Side-chain substitutions in a minibinder against a lettuce pentacotripeptide-repeat region

The target is the pentacotripeptide-repeat region of a PRORP domain-containing protein from Lactuca sativa. Its site is a largely helical surface that mixes nonpolar, polar and charged side chains.

Target sequence: MKVNFFIGSSLIGMYAKCGDLVSSRKVFDKMTKKKLVTWNSMITVYAQSGLSHEAISIFNIMKEEGVKANNITLSGVLSACASLGALDIGKSVDEYALKNGLQKDIYVATALIDMYDKCGNVDHAFQVFENMPFKNIVTWNAMISAFAFNGRAKEAILLFNRMSVFT

The starting binder has 64 residues and meets the site with two helices.

Starting sequence: RREERRELIAIALRARRRLDDYAEPYAEKASDDDNYERFQAFTQQFNRVRNRIVEVLERVLREE

Computed backbone of the complex, before any changes:
């Protein structure tokens, strides 16, 4: 049975709120047309529910169908990579972001910092941080906590002092 | 080493407080923004970072 965009989008949200991701995915698969927000919703729902492999699977299908990801897409996929510690996949998403002019977007870059931290590559997380033209309070604290969690207390303290000057 | 630990605890507590202080003004600003996806993305990142700061505190306090 095929499902139109408006009914499908509402059902995906409803099933996700009920914790029924199997039904949410069935609706997604039956939709005849998917807009970018449809893809982003499934990725976000899977990532937030701890179904990180499923979030990445949706992203791969999205690419196979020629649908161009945006900053919200990549932010969700990168959070799934972070939860898995999937450095190789996270690096490939970083490359996709670079090729599509999204690598320095504040949502994508903040998600990259989180991914590299959780994958044990705090120095690369800092390279991402320093290359950002704009940072928000979440960006600063993502990098500070990355240093702090990874035993880099001096760097965390120095960066906290830097944040206090700019915010 | 003990001094670094104390300072790390202090900055983690201050960082968490600054995030919490930021949340309400941002939520008000986001409600004026028609882009619900950006609001969801920010909220998700906010929560992940806040949880990471809590993990830092738990780790540092446990190592005493």
């Amino acid at each position: 049975m095929k499902v139109n965009f408006f009914i499908g989008s509402s059902l995906i949200g409803m099933y996700a709120k009920c914790g029924d991701l199997v039904s949410s995915r069935k609706v997604f698969d039956k939709m005849t047309k998917k807009k970018l927000v449809t893809w982003n919703s499934m990725i976000t729902v899977y990532a937030q529910s701890g179904l990180s492999h499923e979030a990445i699977s949706i992203f791969n299908i999205m690419k196979e169908e020629g649908v161009k990801a945006n900053n919200i897409t990549l932010s969700g996929v990168l959070s799934a990579c972070a939860s898995l510690g999937a450095l190789d996949i996270g690096k490939s998403v970083d490359e996709y972001a670079l090729k599509n002019g999204l690598q320095k977007d504040i949502y994508v870059a903040t998600a990259l910092i989180d991914m590299y931290d959780k994958c044990g590559n705090v120095d690369h997380a800092f390279q991402v941080f320093e290359n950002m033209p704009f940072k928000n309070i979440v960006t600063w604290n993502a990098m500070i906590s990355a240093f702090a969690f990874n035993g880099r207390a001096k760097e965390a303290i120095l960066l906290f002092n830097r944040m206090s000057v700019f915010t | 080493r003990r001094e670094e630990r104390r300072e790390l605890i202090a900055i983690a507590l201050r960082a968490r407080r600054r995030l919490d202080d930021y949340a309400e003004p941002y939520a008000e600003k986001a409600s004026d923004d028609d882009n619900y996806e950006r609001f969801q993305a920010f909220t998700q990142q906010f929560n992940r970072v806040r949880n990471r700061i809590v993990e830092v505190l738990e780790r540092v306090l446990r190592e005493e």

All structures and outcomes here come from computational prediction, and none has been measured. Each design is built from, and compared with, the current lead, which at first is the starting binder. Substitutions are always in the binder.

The first design, R38→N + I53→L, changes two residues of helix 2, which rest against target Y107 and N141, respectively. Predicted binding is essentially unchanged, and the current lead stays. N38 only grazes the target, while L53 keeps target N141 and adds S145. Position 53 seems to accept either hydrophobic isomer.

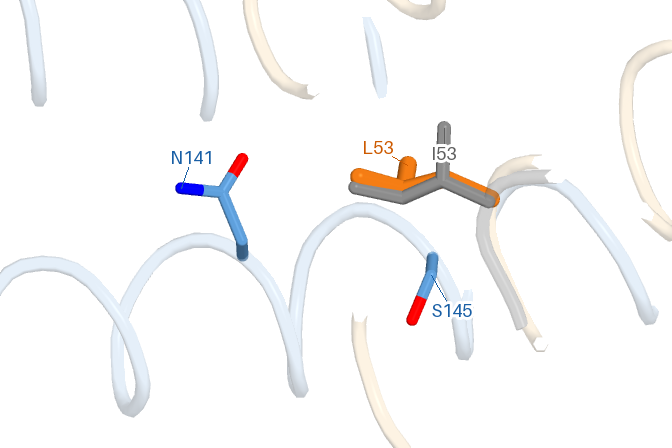
I53→L beside target N141 and S145, with the old side chain gray, the new one orange and target residues blue. Each close-up shows one of several predicted models, with close polar atoms joined by dashes; the discussion ignores those that don't recur across predictions.

In A15→Y + R52→N + V56→N, the original A15 lies just within reach of target N141 and F160. R52 forms a salt bridge with target D117, and V56 contacts target S145, A148 and F149. The combination is predicted to impair binding severely, and no reliable bound structure emerges. Crowding by tyrosine, loss of the salt bridge and a polar amide on a nonpolar patch are all possible causes.

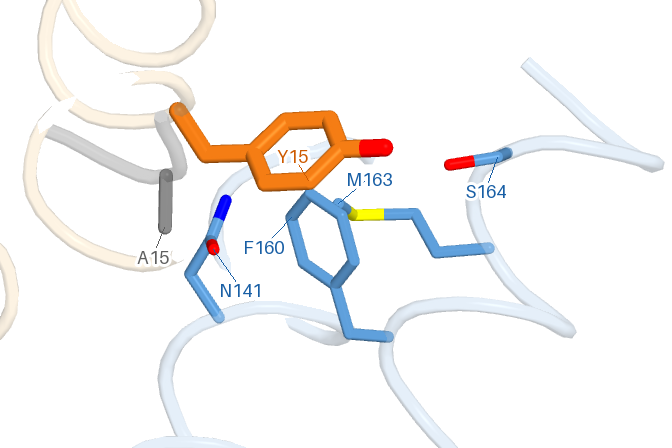
A15→Y, overlaid on the earlier design's pose, with target N141, F160, M163 and S164.

A12→L + R59→K replaces a helix 1 alanine with no stable target contact and a helix 2 arginine that lies against target F149 and hydrogen-bonds to its backbone. Predicted binding is improved, and this design becomes the current lead. K59 preserves both interactions. L12 reaches target A148, while binder L8 moves from that residue to target A153 and I157. Added nonpolar contact may explain the gain, although the two substitutions are not separated.

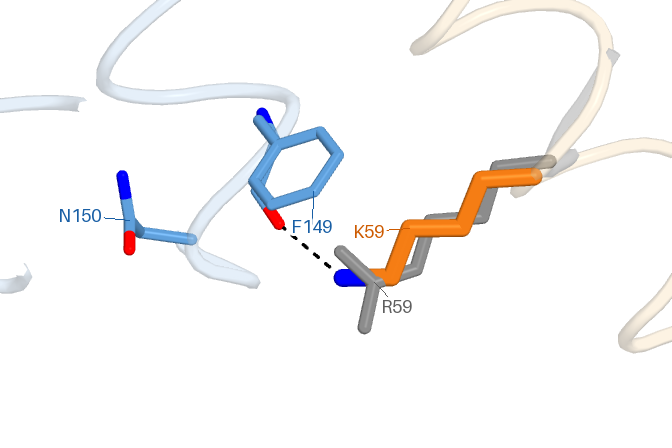
R59→K with target F149 and N150.

E37→R + R52→K alters the partner of target D117 and a glutamate that hydrogen-bonds to target N40 and touches V37 and I72. The pair is computed to be strongly unfavorable. R37 retains only target V37. K52 keeps the salt bridge but loses contact with target S145, and its charge sits near that of target K118. A positive charge at 52 is apparently not enough to preserve this interface, though the lost hydrogen bond at 37 may matter as much.

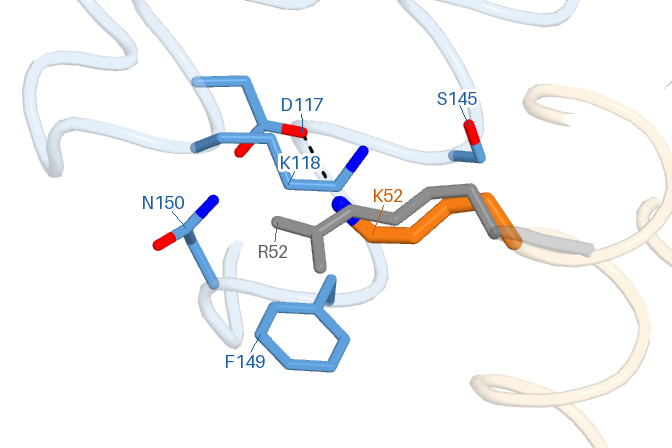
R52→K with target D117, K118, S145 and F149.

In R14→W + Q45→M, the outgoing arginine leans on target F160, and the glutamine hydrogen-bonds to target S75 and the backbone of Y107. The change is predicted to be harmful. W14 adds contact with target M163, and M45 settles against target T110, A111 and D114 without either hydrogen bond. The new nonpolar contacts probably do not make up for the polar ones lost.

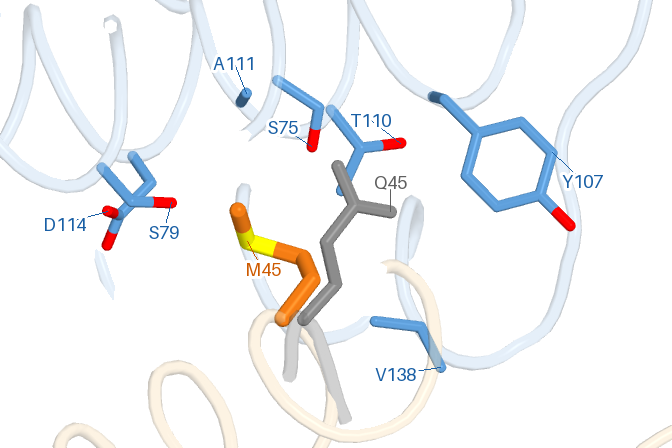
Q45→M with target S75, Y107, T110, A111 and D114.

L19→N + N47→A + E55→A involves a leucine against target I137 and V138, an asparagine with no lasting target contact, and a glutamate against target F149. This set is predicted to improve binding and is carried forward as the current lead. N19 hydrogen-bonds to target N141, A55 still touches F149, and A47 remains out of contact. Further hydrogen bonds join the binder's A15 backbone to target N141 and binder Y22 to target N136. This polar network is a plausible source of the gain, but the helix-favoring alanines could also contribute.

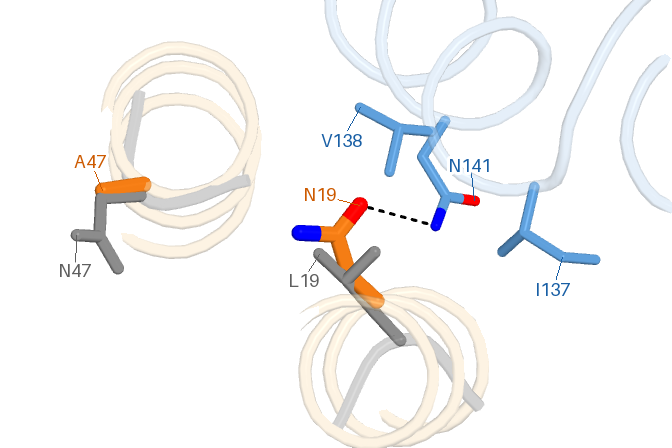
L19→N and N47→A, with target I137, V138 and N141.

L8→A + A15→L + R52→S changes the leucine on target A153 and I157, the alanine whose backbone bonds to target N141, and the arginine paired with target D117. Predicted binding is sharply reduced, and the binder cannot be placed with confidence. Serine is short and uncharged, so it cannot supply the salt bridge. Lost bulk at 8 and added bulk at 15 may compound the problem.

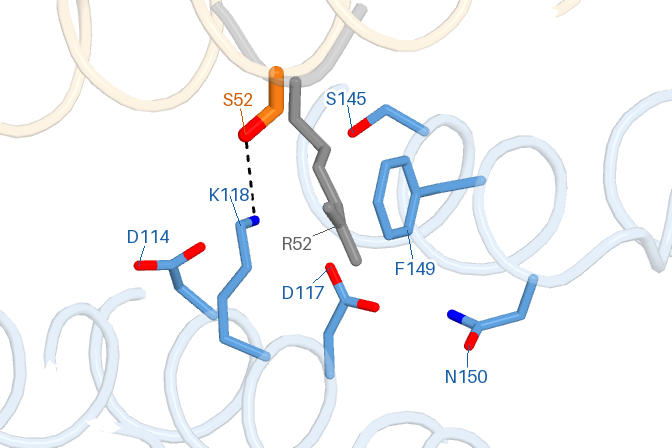
R52→S with target D114, D117, K118, S145 and F149.

In I9→L + Q45→S + V49→T, I9 has no consistent target partner, Q45 bonds to the backbone of target Y107, and V49 nestles among target V138, N141 and A142. The design is computed to be highly unfavorable, with no dependable binding geometry. Serine is likely too short for the glutamine's hydrogen bond, and threonine puts a hydroxyl where valine offered a methyl group.

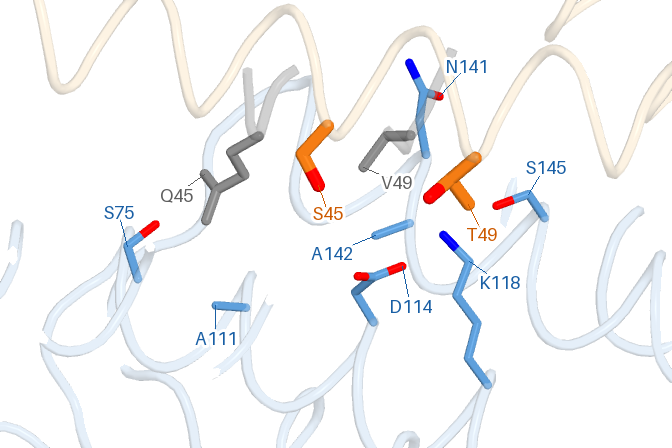
V49→T and Q45→S, overlaid on the earlier design's pose, with target S75, A111, N141 and A142.

V49→T + I53→L + V60→L combines the same valine substitution with changes to I53, which touches target N141, and V60, which has no regular target contact. The set is predicted to be very harmful, and the binder's position is uncertain. Because I53→L was tolerated earlier, suspicion falls mainly on T49, although L60 is not excluded.

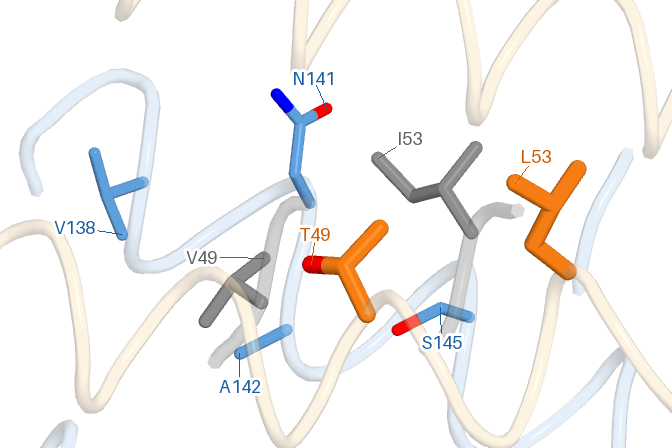
V49→T and I53→L, overlaid on the earlier design's pose, with target V138, N141, A142 and S145.

R38→Q + V56→A + K59→L affects an arginine now against target I72, a valine against target A148 and F149, and the lysine bonded to the F149 backbone. These substitutions are predicted to be harmless but offer no clear gain, so the current lead is retained. Q38 and A56 keep their predecessors' contacts, and L59 trades the hydrogen bond for nonpolar contact with target F149. That bond appears replaceable, and a smaller nonpolar residue seems sufficient at 56.

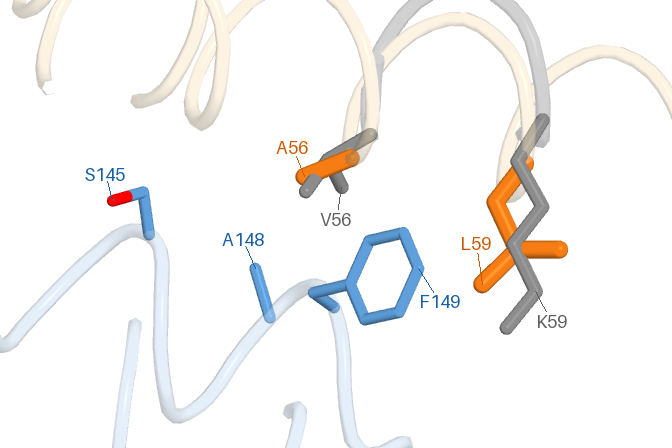
V56→A and K59→L with target S145, A148 and F149.

A15→L + Q45→S changes two residues that hydrogen-bond to the target, A15 through its backbone to N141 and Q45 to the Y107 backbone. Predicted binding is greatly reduced. L15 contacts target N141, I144 and F160, but the backbone bond disappears. S45 only brushes target T110 and V138, and binder Y26 loses its hydrogen bond to target Y107. Like tyrosine, leucine at 15 may hold helix 1 too far from the surface, while serine at 45 seems to fall short of it.

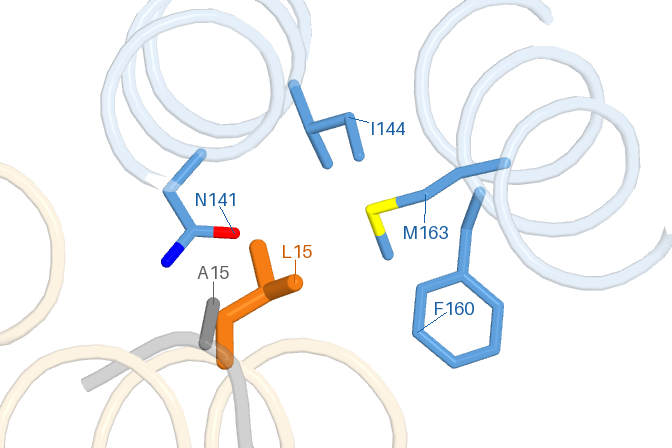
A15→L with target N141, I144, F160 and M163.

L8→A + V49→T removes the leucine lying on target A153 and I157 and the valine set among target V138, N141 and A142. The pair is predicted to impair binding heavily and yields no trustworthy complex. Every design containing T49 shares this result. Since threonine and valine are similar in shape, the likely cost is burial of a poorly satisfied hydroxyl, although the substitution is never tested alone.

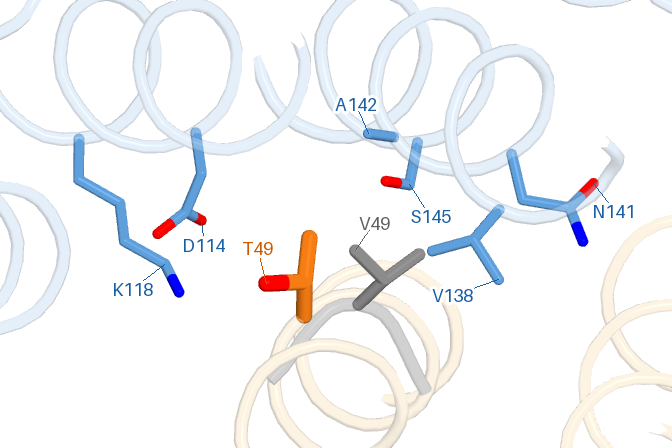
V49→T, overlaid on the earlier design's pose, with target V138, N141, A142 and S145.

E24→R + A30→F changes two helix 1 residues, neither in steady contact with the target. The design is computed to be markedly unfavorable. The new side chains also stay clear of the target, yet the hydrogen bonds from binder N19 to target N141 and binder Y22 to target N136 are lost. Direct contacts do not explain this, and an effect on the binder's own fold is one possibility.

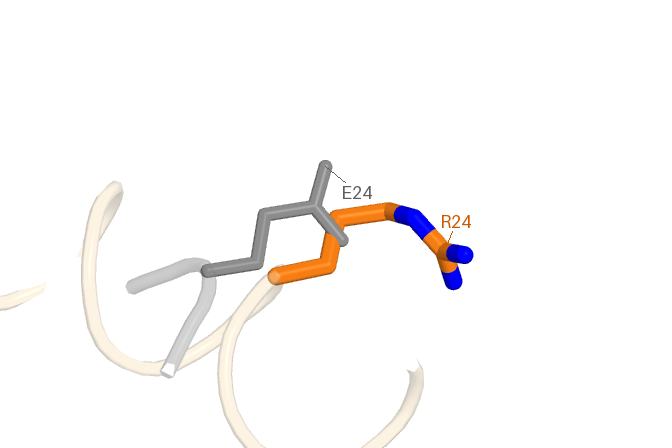
E24→R, with no target residue near enough to be drawn.

In E4→G + F46→I + R48→K, E4 touches target A153 and F46 rests on target Y107 and V138. Binder R48 hydrogen-bonds to target S83 and the S79 backbone and forms a salt bridge with target D114. Predicted binding is much reduced, and no convincing bound arrangement is found. Lysine may be unable to serve all the partners of arginine's broad guanidinium group. Isoleucine also gives up an aromatic face, and glycine tends to destabilize helices.

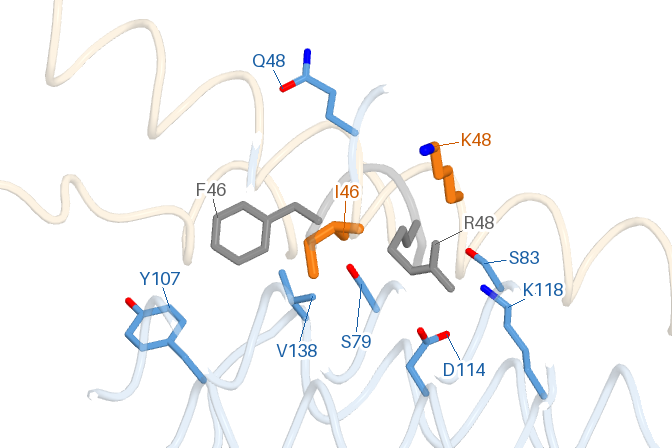
R48→K and F46→I, overlaid on the earlier design's pose, with target S79, S83, Y107, D114 and V138.

L8→A + R18→L + A55→Y changes the leucine on target A153 and I157, an arginine at the fringe of the interface near target M163, and the alanine on target F149. The combination is predicted to be harmful. A8 keeps only target I157, and L18 remains marginal. Y55 contacts target F149, but binder K59 loses its bond to that residue's backbone. Reduced packing at 8 may contribute, though this milder loss suggests that A8 alone does not account for the severe ones seen earlier.

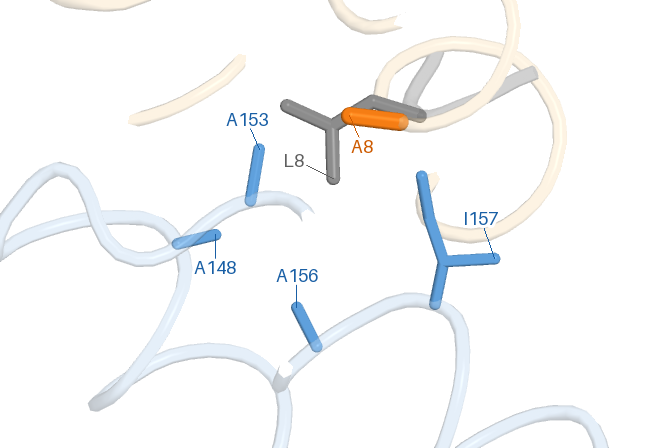
L8→A with target A148, A153, A156 and I157.

N19→D + Q40→M replaces two binder amides, hydrogen-bonded to target N141 and Q48, respectively. The change is predicted to impair binding substantially, leaving the mode of binding unresolved. Methionine cannot reproduce the glutamine's bond. Aspartate lacks asparagine's donor group and would bring a charge close to target I137 and V138, a setting that probably suits neutral residues such as the earlier leucine and asparagine better.

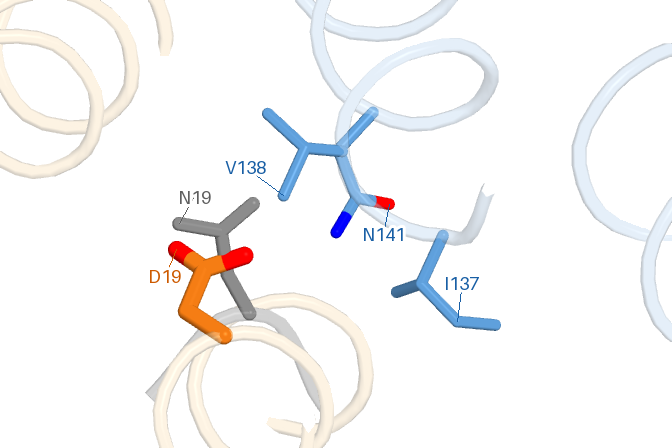
N19→D, overlaid on the earlier design's pose, with target I137, V138 and N141.

Y36→F + E37→M + F46→Y involves a tyrosine against target K17, the glutamate bonded to target N40, and the phenylalanine on target Y107 and V138. The set is computed to be strongly unfavorable. F36 loses steady contact, M37 keeps its neighbors but not the hydrogen bond, and Y46 only skims target V138. Binder Y22 and Y26 also lose their hydrogen bonds to the target. The added hydroxyl at 46 may disturb this aromatic cluster, but the individual effects cannot be distinguished.

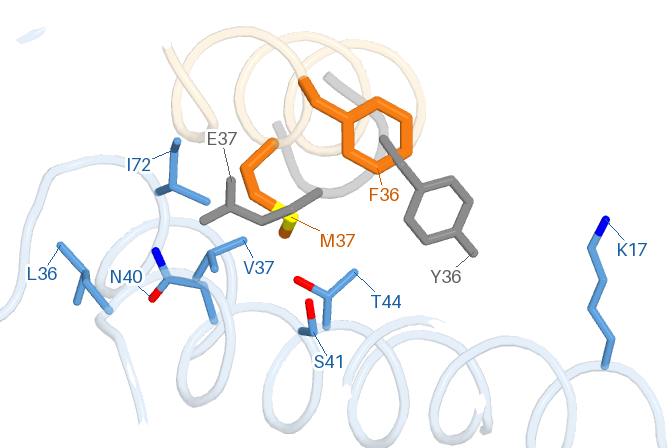
E37→M and Y36→F with target K17, V37, N40 and I72.

The best design overall is therefore the current lead, carrying A12→L + L19→N + N47→A + E55→A + R59→K. Its predicted binding is greatly improved over the start, and its interface is modelled with confidence.

Final sequence: RREERRELIAILLRARRRNDDYAEPYAEKASDDDNYERFQAFTQQFARVRNRIVAVLEKVLREE

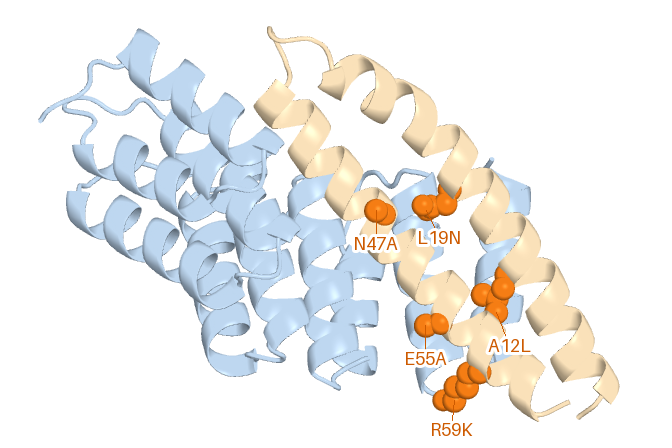
The whole final complex, with the target pale blue, the binder pale orange and side chains that differ from the start shown as orange spheres.

Although no substitution is tested alone, the predictions favor a consistent pattern. On binder helix 2, they favor arginines at 48 and 52 opposite target D114 and D117, nonpolar valine at 49, and phenylalanine at 46 against target Y107 and V138. E37 and Q45 supply hydrogen bonds to target N40 and Y107. On helix 1, they favor a small residue at 15 and a neutral amide at 19, both facing target N141, with hydrophobic L8 and I11 along the patch formed by target A153, I157 and F160. Binder positions 38, 53, 56 and 59 allow some variation. The predictions argue against bulk at 15, a hydroxyl at 46 or 49, a negative charge at 19, shortening the side chains at 45, 48 or 52, and assuming that residues outside the interface can be changed freely.